A binder for this site on a helix-turn-helix domain-containing protein from Anaerotignum faces a problem of mixed chemistry. Greasy helical surfaces lie beside acidic and basic side chains and exposed loop backbone, and covering such a surface means displacing water from polar and nonpolar groups alike.

Target sequence: MFVFVLLYLAQQEQAHKKVFQKDLEQEFQISKATVSRMLSRMEKKNLVRRKGNGEDARFKWIIMTAYSRKMIPDLKKAEEQLECTVLDGFSKKDKDVLLSCIAKMEHNLLKSNK

Starting design, a three-helix minibinder of 65 residues: MSLFSELSRLFGRAVDADAGSDEADKALDAMLDALDYAEKNGLSMEEALRRMFDEAVDFVLKRLQ

Computed backbone of the complex, before any changes:
Amino acid sequence: MFVFVLLYLAQQEQAHKKVFQKDLEQEFQISKATVSRMLSRMEKKNLVRRKGNGEDARFKWIIMTAYSRKMIPDLKKAEEQLECTVLDGFSKKDKDVLLSCIAKMEHNLLKSNK
Amino acid sequence: MSLFSELSRLFGRAVDADAGSDEADKALDAMLDALDYAEKNGLSMEEALRRMFDEAVDFVLKRLQ
């Protein structure tokens, strides 16, 4: 989760796009409350901060700190390495089945929130 | 789309389903503590991510049981 939030921020920054809390809600398909819980923790760990004009948090965007920016190359490499290690020995068919099962679990958890 | 990105979305939905309980907060804190621990102890970024992955999987599996 936190890893993919940082990688997403890096990708959007490279594309010269501002990232608001709503964008994280949509990208990761999670509630406003959960994004807020994650961002608060990431701020406490000096991974992200909010930038913007005024006092209204709805109009502030999320940026990486200098600390987390320095992490991005190693983070990207480590995530790719970990994924390869975990999926070693999986066929394309196995991966497709696993992805389908994950999607079903995501859907079931959505229904429990309604 | 990568399987790890889908697993990340699954974790987020499990946190949503936990609707304000301490369990999700403990999992979020444990994941960030693993990153902090690895940095302070000179562990690799891969080891840090492995520890974070273990915490996320444990939380999701408990919710699916």
């Amino acid at each position: 989760m936190f890893v993919f939030v940082l990688l997403y921020l890096a990708q959007q920054e490279q594309a010269h796009k501002k990232v608001f809390q709503k964008d994280l809600e949509q990208e990761f398909q999670i509630s406003k409350a959960t994004v807020s819980r994650m961002l608060s923790r990431m701020e406490k760990k000096n991974l992200v901060r909010r930038k913007g004009n005024g006092e209204d948090a709805r109009f502030k965007w999320i940026i990486m700190t200098a600390y987390s920016r320095k992490m991005i190359p190693d983070l990207k490499k480590a995530e790719e390495q970990l994924e390869c290690t975990v999926l070693d020995g999986f066929s394309k068919k196995d991966k497709d089945v696993l992805l389908s099962c994950i999607a079903k679990m995501e859907h079931n958890l959505l229904k429990s929130n309604k | 789309m990568s399987l790890f990105s889908e697993l990340s979305r699954l974790f987020g939905r499990a946190v949503d389903a936990d609707a304000g309980s301490d369990e999700a907060d403990k999992a979020l804190d444990a994941m960030l503590d693993a990153l902090d621990y690895a940095e302070k102890n000179g562990l690799s970024m891969e080891e840090a991510l492995r520890r974070m992955f273990d915490e996320a999987v444990d939380f999701v599996l408990k919710r699916l049981q």

All structures and binding effects here are computed, and only experiments could confirm them. Mutations are always in the binder, and each mutant is built on and compared with the baseline, the best design so far.

## Mutant 1

F4W and M45P together decrease predicted affinity. In helix 1, Trp4 gains a hydrogen bond to the backbone of target Glu79 but loses target Val86. In helix 3, Met45 lies against target Met71, Asp74, Leu75 and Ala78, whereas proline keeps only Asp74. Lost nonpolar contact and a strained helix are plausible causes, and both mutations are dropped.

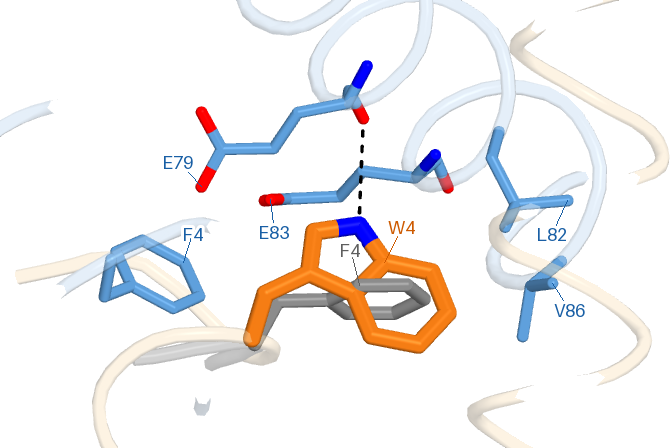
F4W near target Phe4, Glu79, Leu82, Glu83 and Val86, with the old side chain gray, the new one orange and the target's residues blue. Here and below, any dashes link polar atoms that lie close in one sampled model; the text counts only contacts that most of the models share.

## Mutant 2

With A19V and L28M, computed binding goes up. Loop residue Ala19 has no lasting contact, but valine reaches target Ala33 and Thr34. Met28, in helix 2, keeps leucine's partners, target Phe2 and Arg41. The added nonpolar contact may explain the gain, though neither mutation is tested alone. Both enter the baseline.

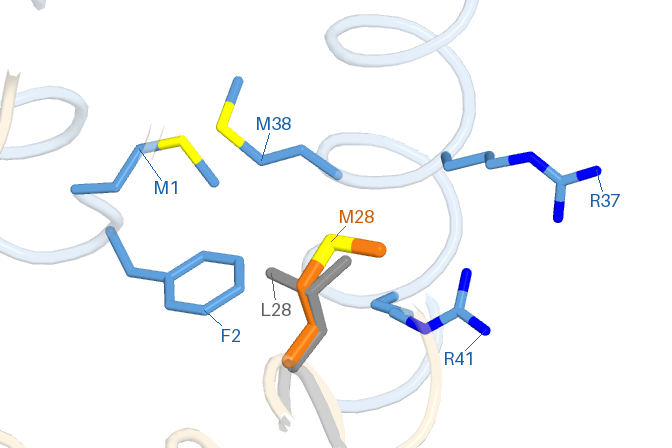
L28M beside target Met1, Phe2, Arg37, Met38 and Arg41.

## Mutant 3

S2T with R9D gives a better predicted binder and becomes the baseline. Thr2, like serine, only grazes the target. In helix 1, Arg9 gives up its salt bridge and backbone hydrogen bond with target Glu27, and the new aspartate sits near the like charge of target Glu106. These contacts do not explain the improvement.

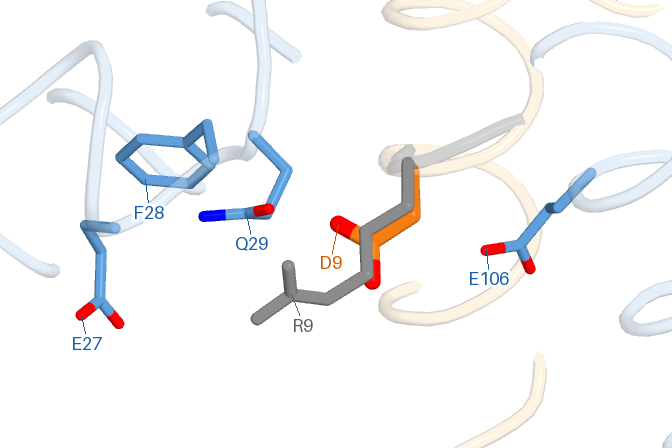
R9D with target Glu27, Phe28, Gln29 and Glu106.

## Mutant 4

E6A and L35F leave predicted affinity about the same. Alanine removes a likely repulsion from target Glu106 and keeps contact with target Ile102, but loses target Leu99. In helix 2, Phe35 trades target Leu47 for Met71, which binder Met45 no longer touches. Gains and losses may cancel, and the baseline stands.

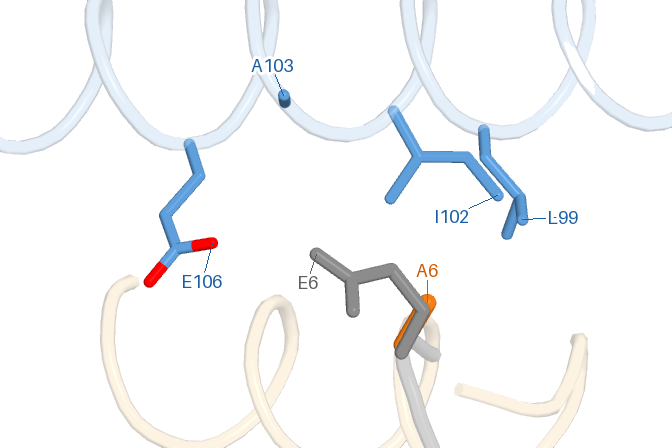
E6A facing target Leu99, Ile102, Ala103 and Glu106.

## Mutant 5

D29P plus L35M is a far poorer predicted binder and is discarded. The complex cannot be modelled reliably, so the new contacts are unknown. In the baseline, Asp29 pairs with target Arg41 and Leu35 touches target Leu47. Proline removes that charge and may distort helix 2, although methionine could also contribute.

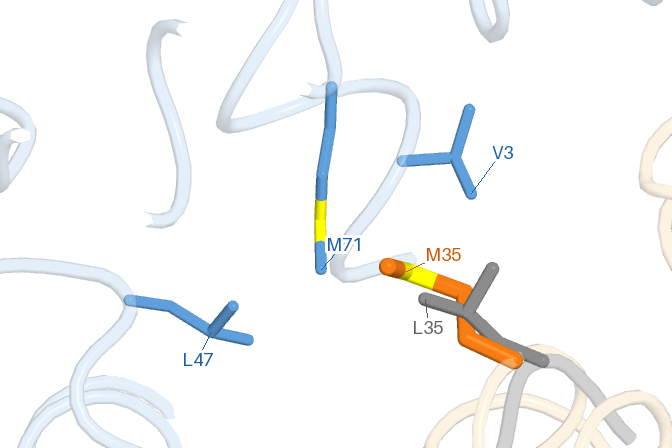
L35M near target Val3, Leu47 and Met71.

## Mutant 6

Computed binding goes down sharply with F11R, G20Q, E39L and L49F, and no dependable placement emerges. Arginine puts charge where Phe11 meets target Met1, Leu39 cannot keep glutamate's hydrogen bond to target Tyr67, and Phe49 may crowd leucine's space beside target Val3, Ala78 and Glu79. Loop residue Gly20 only brushes target Arg37. No single cause can be assigned, and none of the mutations is kept.

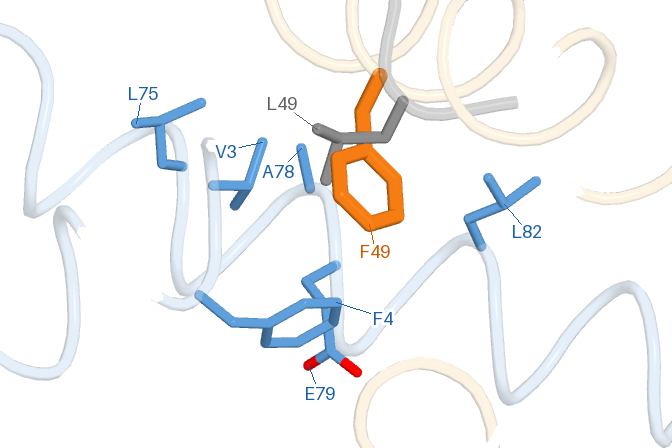
L49F among target Val3, Phe4, Leu75, Ala78, Glu79 and Leu82.

## Mutant 7

Under S5E and L35F, the modelled interaction holds roughly steady. Glu5 rests against target Phe4 as serine does, while Phe35 again leaves target Leu47 and takes over target Met71 from binder Met45. This looks like contact redistributed rather than added, and the baseline is unchanged.

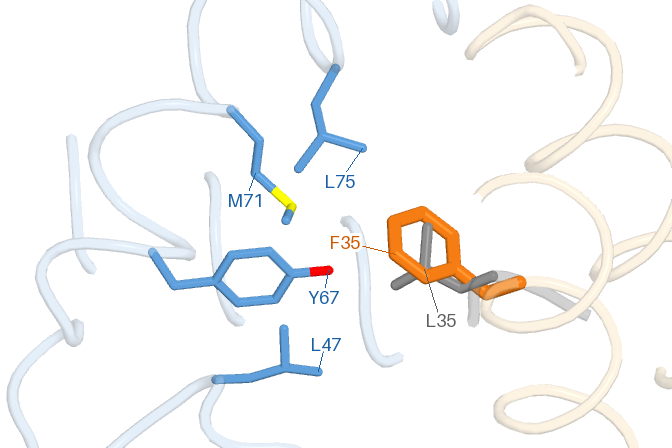
L35F with target Leu47, Tyr67, Met71 and Leu75.

## Mutant 8

S8G, M28A, M31K and D33A are expected to hurt severely and are set aside. The mutant's position on the target is uncertain. In the baseline, Ser8 hydrogen-bonds to the backbone of target Met1, both methionines touch target Phe2, and Asp33 pairs with target Lys45. Stripping these side chains and placing a charge beside the aromatic ring could each be costly.

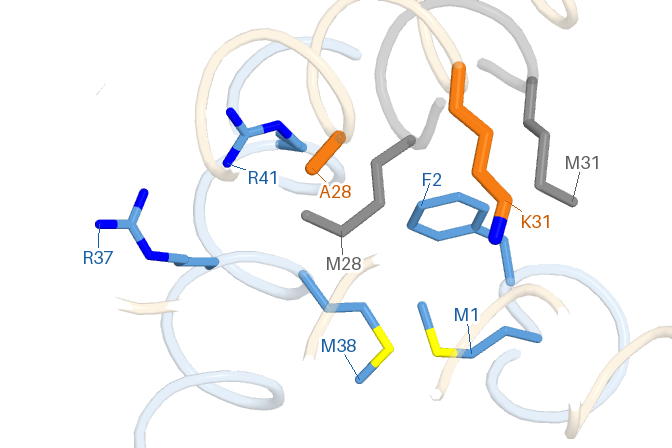
M28A and M31K, laid onto the earlier design's pose, near target Met1, Phe2, Arg37, Met38 and Arg41.

## Mutant 9

D9K, G12E, R13K and R63E make little difference to computed binding, so the baseline stays. Lys9 removes the like-charge pairing with target Glu106 but finds no stable partner, and Glu12 reaches target Met1. Lys13 preserves arginine's hydrogen bond to the backbone of target Gln29 while losing target Leu109 and Leu110, and Glu63 largely withdraws from Leu109. These positions seem tolerant, unless opposing effects cancel.

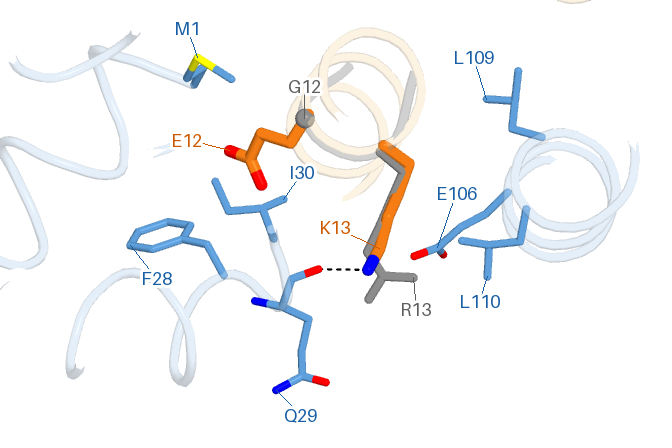
R13K and G12E with target Met1, Phe28, Gln29, Ile30, Glu106, Leu109 and Leu110.

## Mutant 10

The modelled interaction gets weaker with L10S, G12L, V15N and M45F, which are not retained. Leu10 fits against target Ile102, Met105 and Glu106, a surface that small, polar serine scarcely reaches. Leu12 adds target Phe28, position 15 stays marginal, and Phe45 loses target Ala78. Poorer nonpolar coverage is a reasonable, unproven explanation.

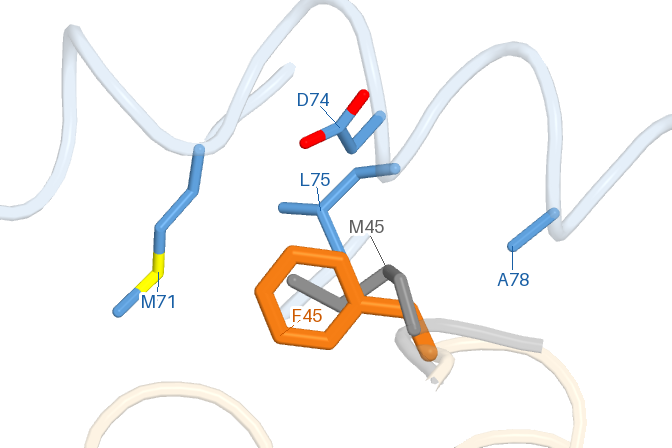
M45F against target Met71, Asp74, Leu75 and Ala78.

## Mutant 11

L7V and A14V yield a comparable predicted binder, and neither is adopted. The shorter Val7 mostly loses leucine's contact with target Ile102, while Val14, like alanine, only skims target Leu109. Close contact from position 7 appears dispensable here.

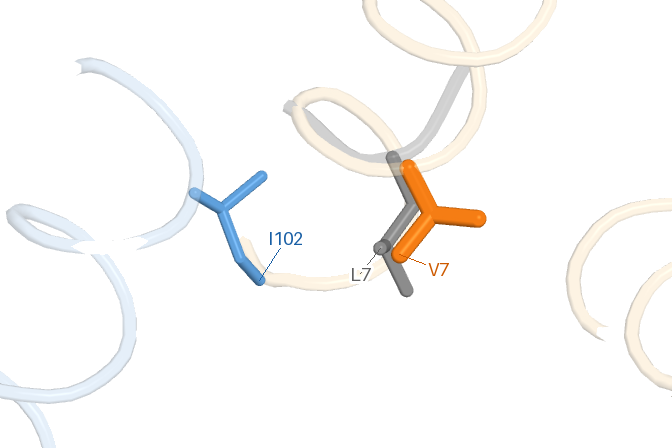
L7V beside target Ile102.

## Mutant 12

Predicted affinity decreases steeply with L3F, F4L, D25S and L35A, and the binding mode becomes uncertain. In the baseline, Leu3 and Phe4 cover a patch including target Leu82, Val86, Leu87 and Leu98, so swapping their shapes may spoil the fit. Serine also removes Asp25's salt bridges to target Arg37 and Arg41, and alanine shortens the side chain facing target Leu47. The set is dropped.

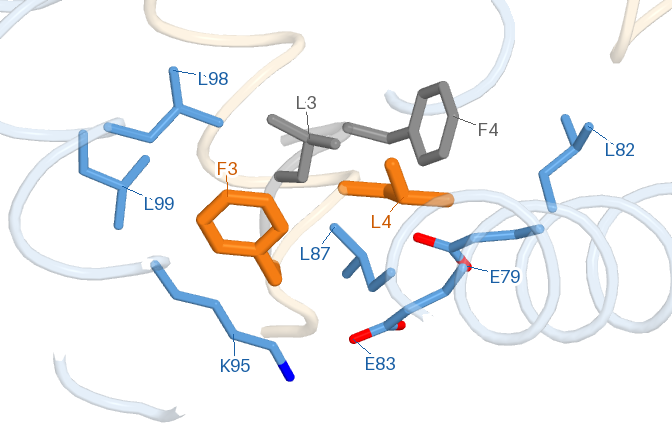
L3F and F4L near target Glu79, Leu82, Glu83, Leu87, Lys95, Leu98 and Leu99.

## Mutant 13

L10Y with R13A makes a poorer predicted binder, leaving the baseline in place. Tyr10 gains target Leu109 but, like serine earlier, lacks firm contact with target Ile102. Ala13 still touches target Leu109 and Leu110 but cannot donate the hydrogen bond to target Gln29's backbone that arginine and lysine supply. Either loss could matter.

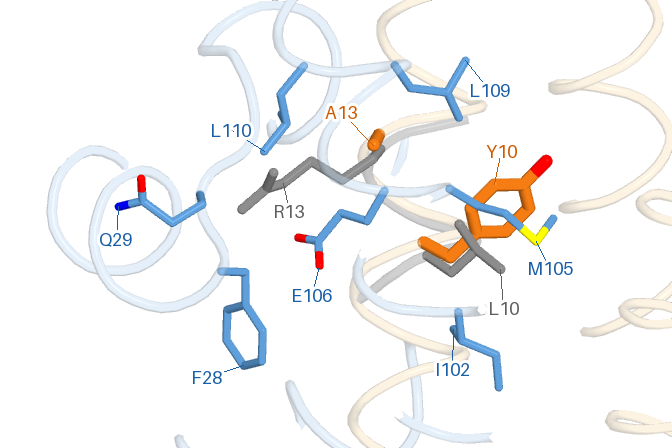
R13A and L10Y with target Phe28, Gln29, Ile102, Met105, Glu106, Leu109 and Leu110.

## Mutant 14

When S5E, E6A, M31V and L35F are combined, predicted affinity increases, and all four join the baseline. Glu5 stays against target Phe4, Val31 keeps target Phe2, and Phe35 moves to target Met71. With Ala6 replacing an acid near target Glu106, binder Arg13 forms a salt bridge to that glutamate, and binder Thr2 hydrogen-bonds to target Glu79. Only M31V is absent from the neutral mutants 4 and 7, but the gain may depend on the combination.

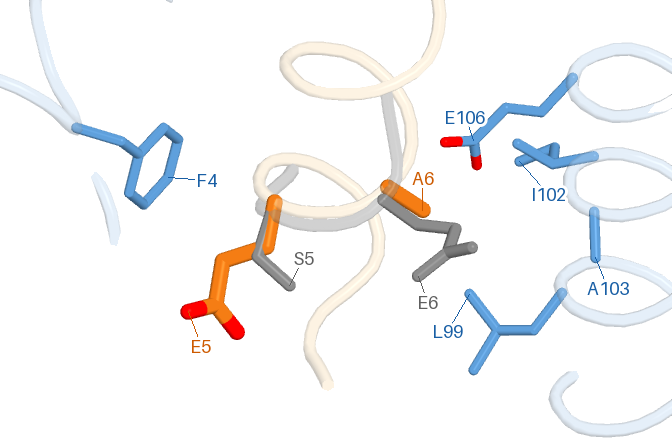
E6A and S5E near target Phe4, Leu99, Ile102, Ala103 and Glu106.

## Mutant 15

G12A and R50E leave computed binding essentially level and are not carried forward. Ala12 makes firmer contact with target Met1 than glycine does. Glu50 lies against target Leu82 just as arginine does, suggesting that this contact relies on the side chain's carbon stem more than its charge.

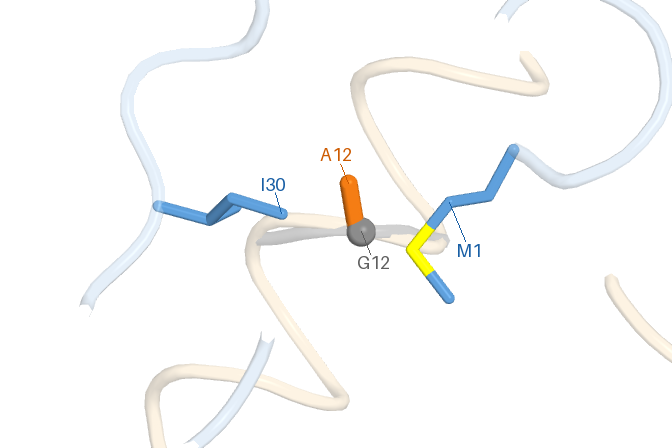
G12A beside target Met1 and Ile30.

## Mutant 16

With A6M and D16I, the modelled interaction gets much weaker, and the baseline is retained. Met6 adds contact with target Leu99. Ile16 still touches target Ile30 and Thr34 but loses aspartate's hydrogen bonds to target Thr34 and to the side chain and backbone of target Ser31. Leaving these polar groups without their partner is the likelier cause, although it is not isolated.

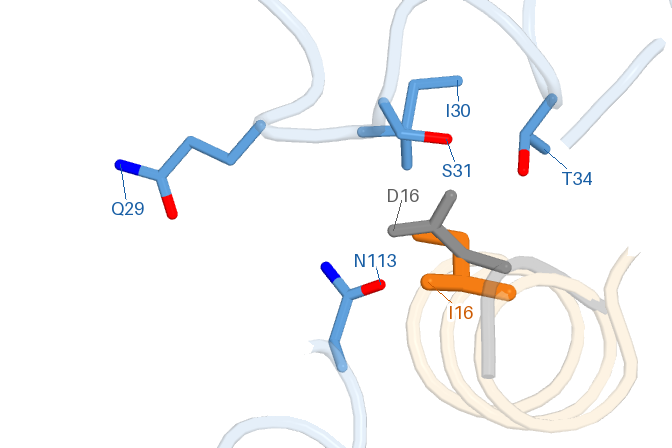
D16I with target Gln29, Ile30, Ser31, Thr34 and Asn113.

## Mutant 17

L3V and M28I are expected to hurt, and neither is kept. Val3 retains target Leu87, Leu98 and the backbone hydrogen bond to target Glu83, and adds target Leu99. Ile28 loses the contact that Met28 now has with target Met1, while binder Thr2 loses its bond to target Glu79. Side chains branched close to the backbone may fit these helical positions less well.

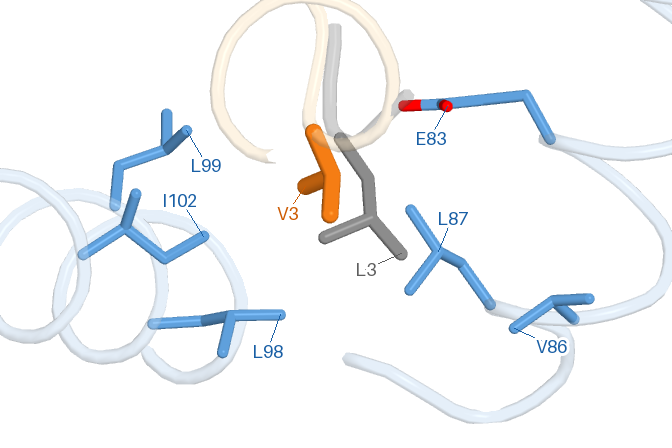
L3V among target Glu83, Val86, Leu87, Leu98, Leu99 and Ile102.

## What the predictions favor

Mutant 14 is the best design overall, a far better predicted binder than the start, with a confidently modelled interface. It carries S2T, S5E, E6A, R9D, A19V, L28M, M31V and L35F.

Final design: MTLFEALSDLFGRAVDADVGSDEADKAMDAVLDAFDYAEKNGLSMEEALRRMFDEAVDFVLKRLQ

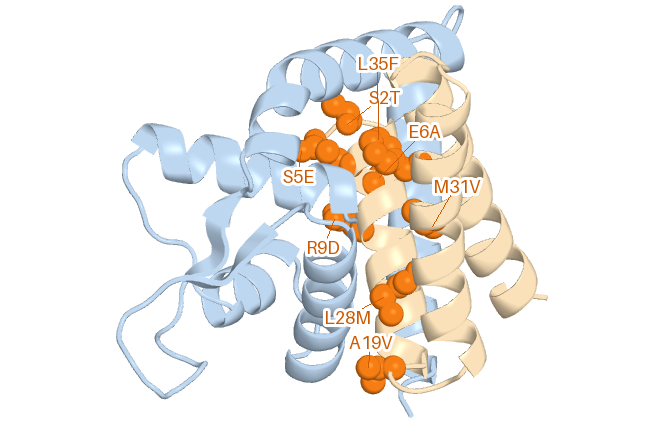
The whole final complex, with the target pale blue, the binder pale orange and side chains that differ from the start as orange spheres.

The predictions favor well-fitted nonpolar side chains on all three helices, though no mutation is tested alone. Binder Leu3 and Phe4 cover the target patch from Leu82 to Leu98, and binder Leu10 meets target Ile102 and Met105. Binder Met28, Val31 and Leu32 surround target Phe2, while binder Met45 and Leu49 lie along target Leu75 and Ala78. In the binder's loop, Val19 extends coverage to target Ala33 and Thr34.

The polar groups call for specific partners. The models favor an acceptor such as binder Asp16 for target Ser31 and Thr34, a long donor at binder position 13 for target Gln29's backbone, and acids at binder positions 25, 29 and 33 for target Arg37, Arg41 and Lys45. Binder positions 5, 9 and 50 appear more forgiving. The changes to avoid are those seen in poorer predicted binders: proline within the helices, shrinking or reshaping the main nonpolar side chains, adding charge beside target Met1 and Phe2 at binder positions 11 and 31, and replacing hydrogen-bonding groups with hydrocarbon.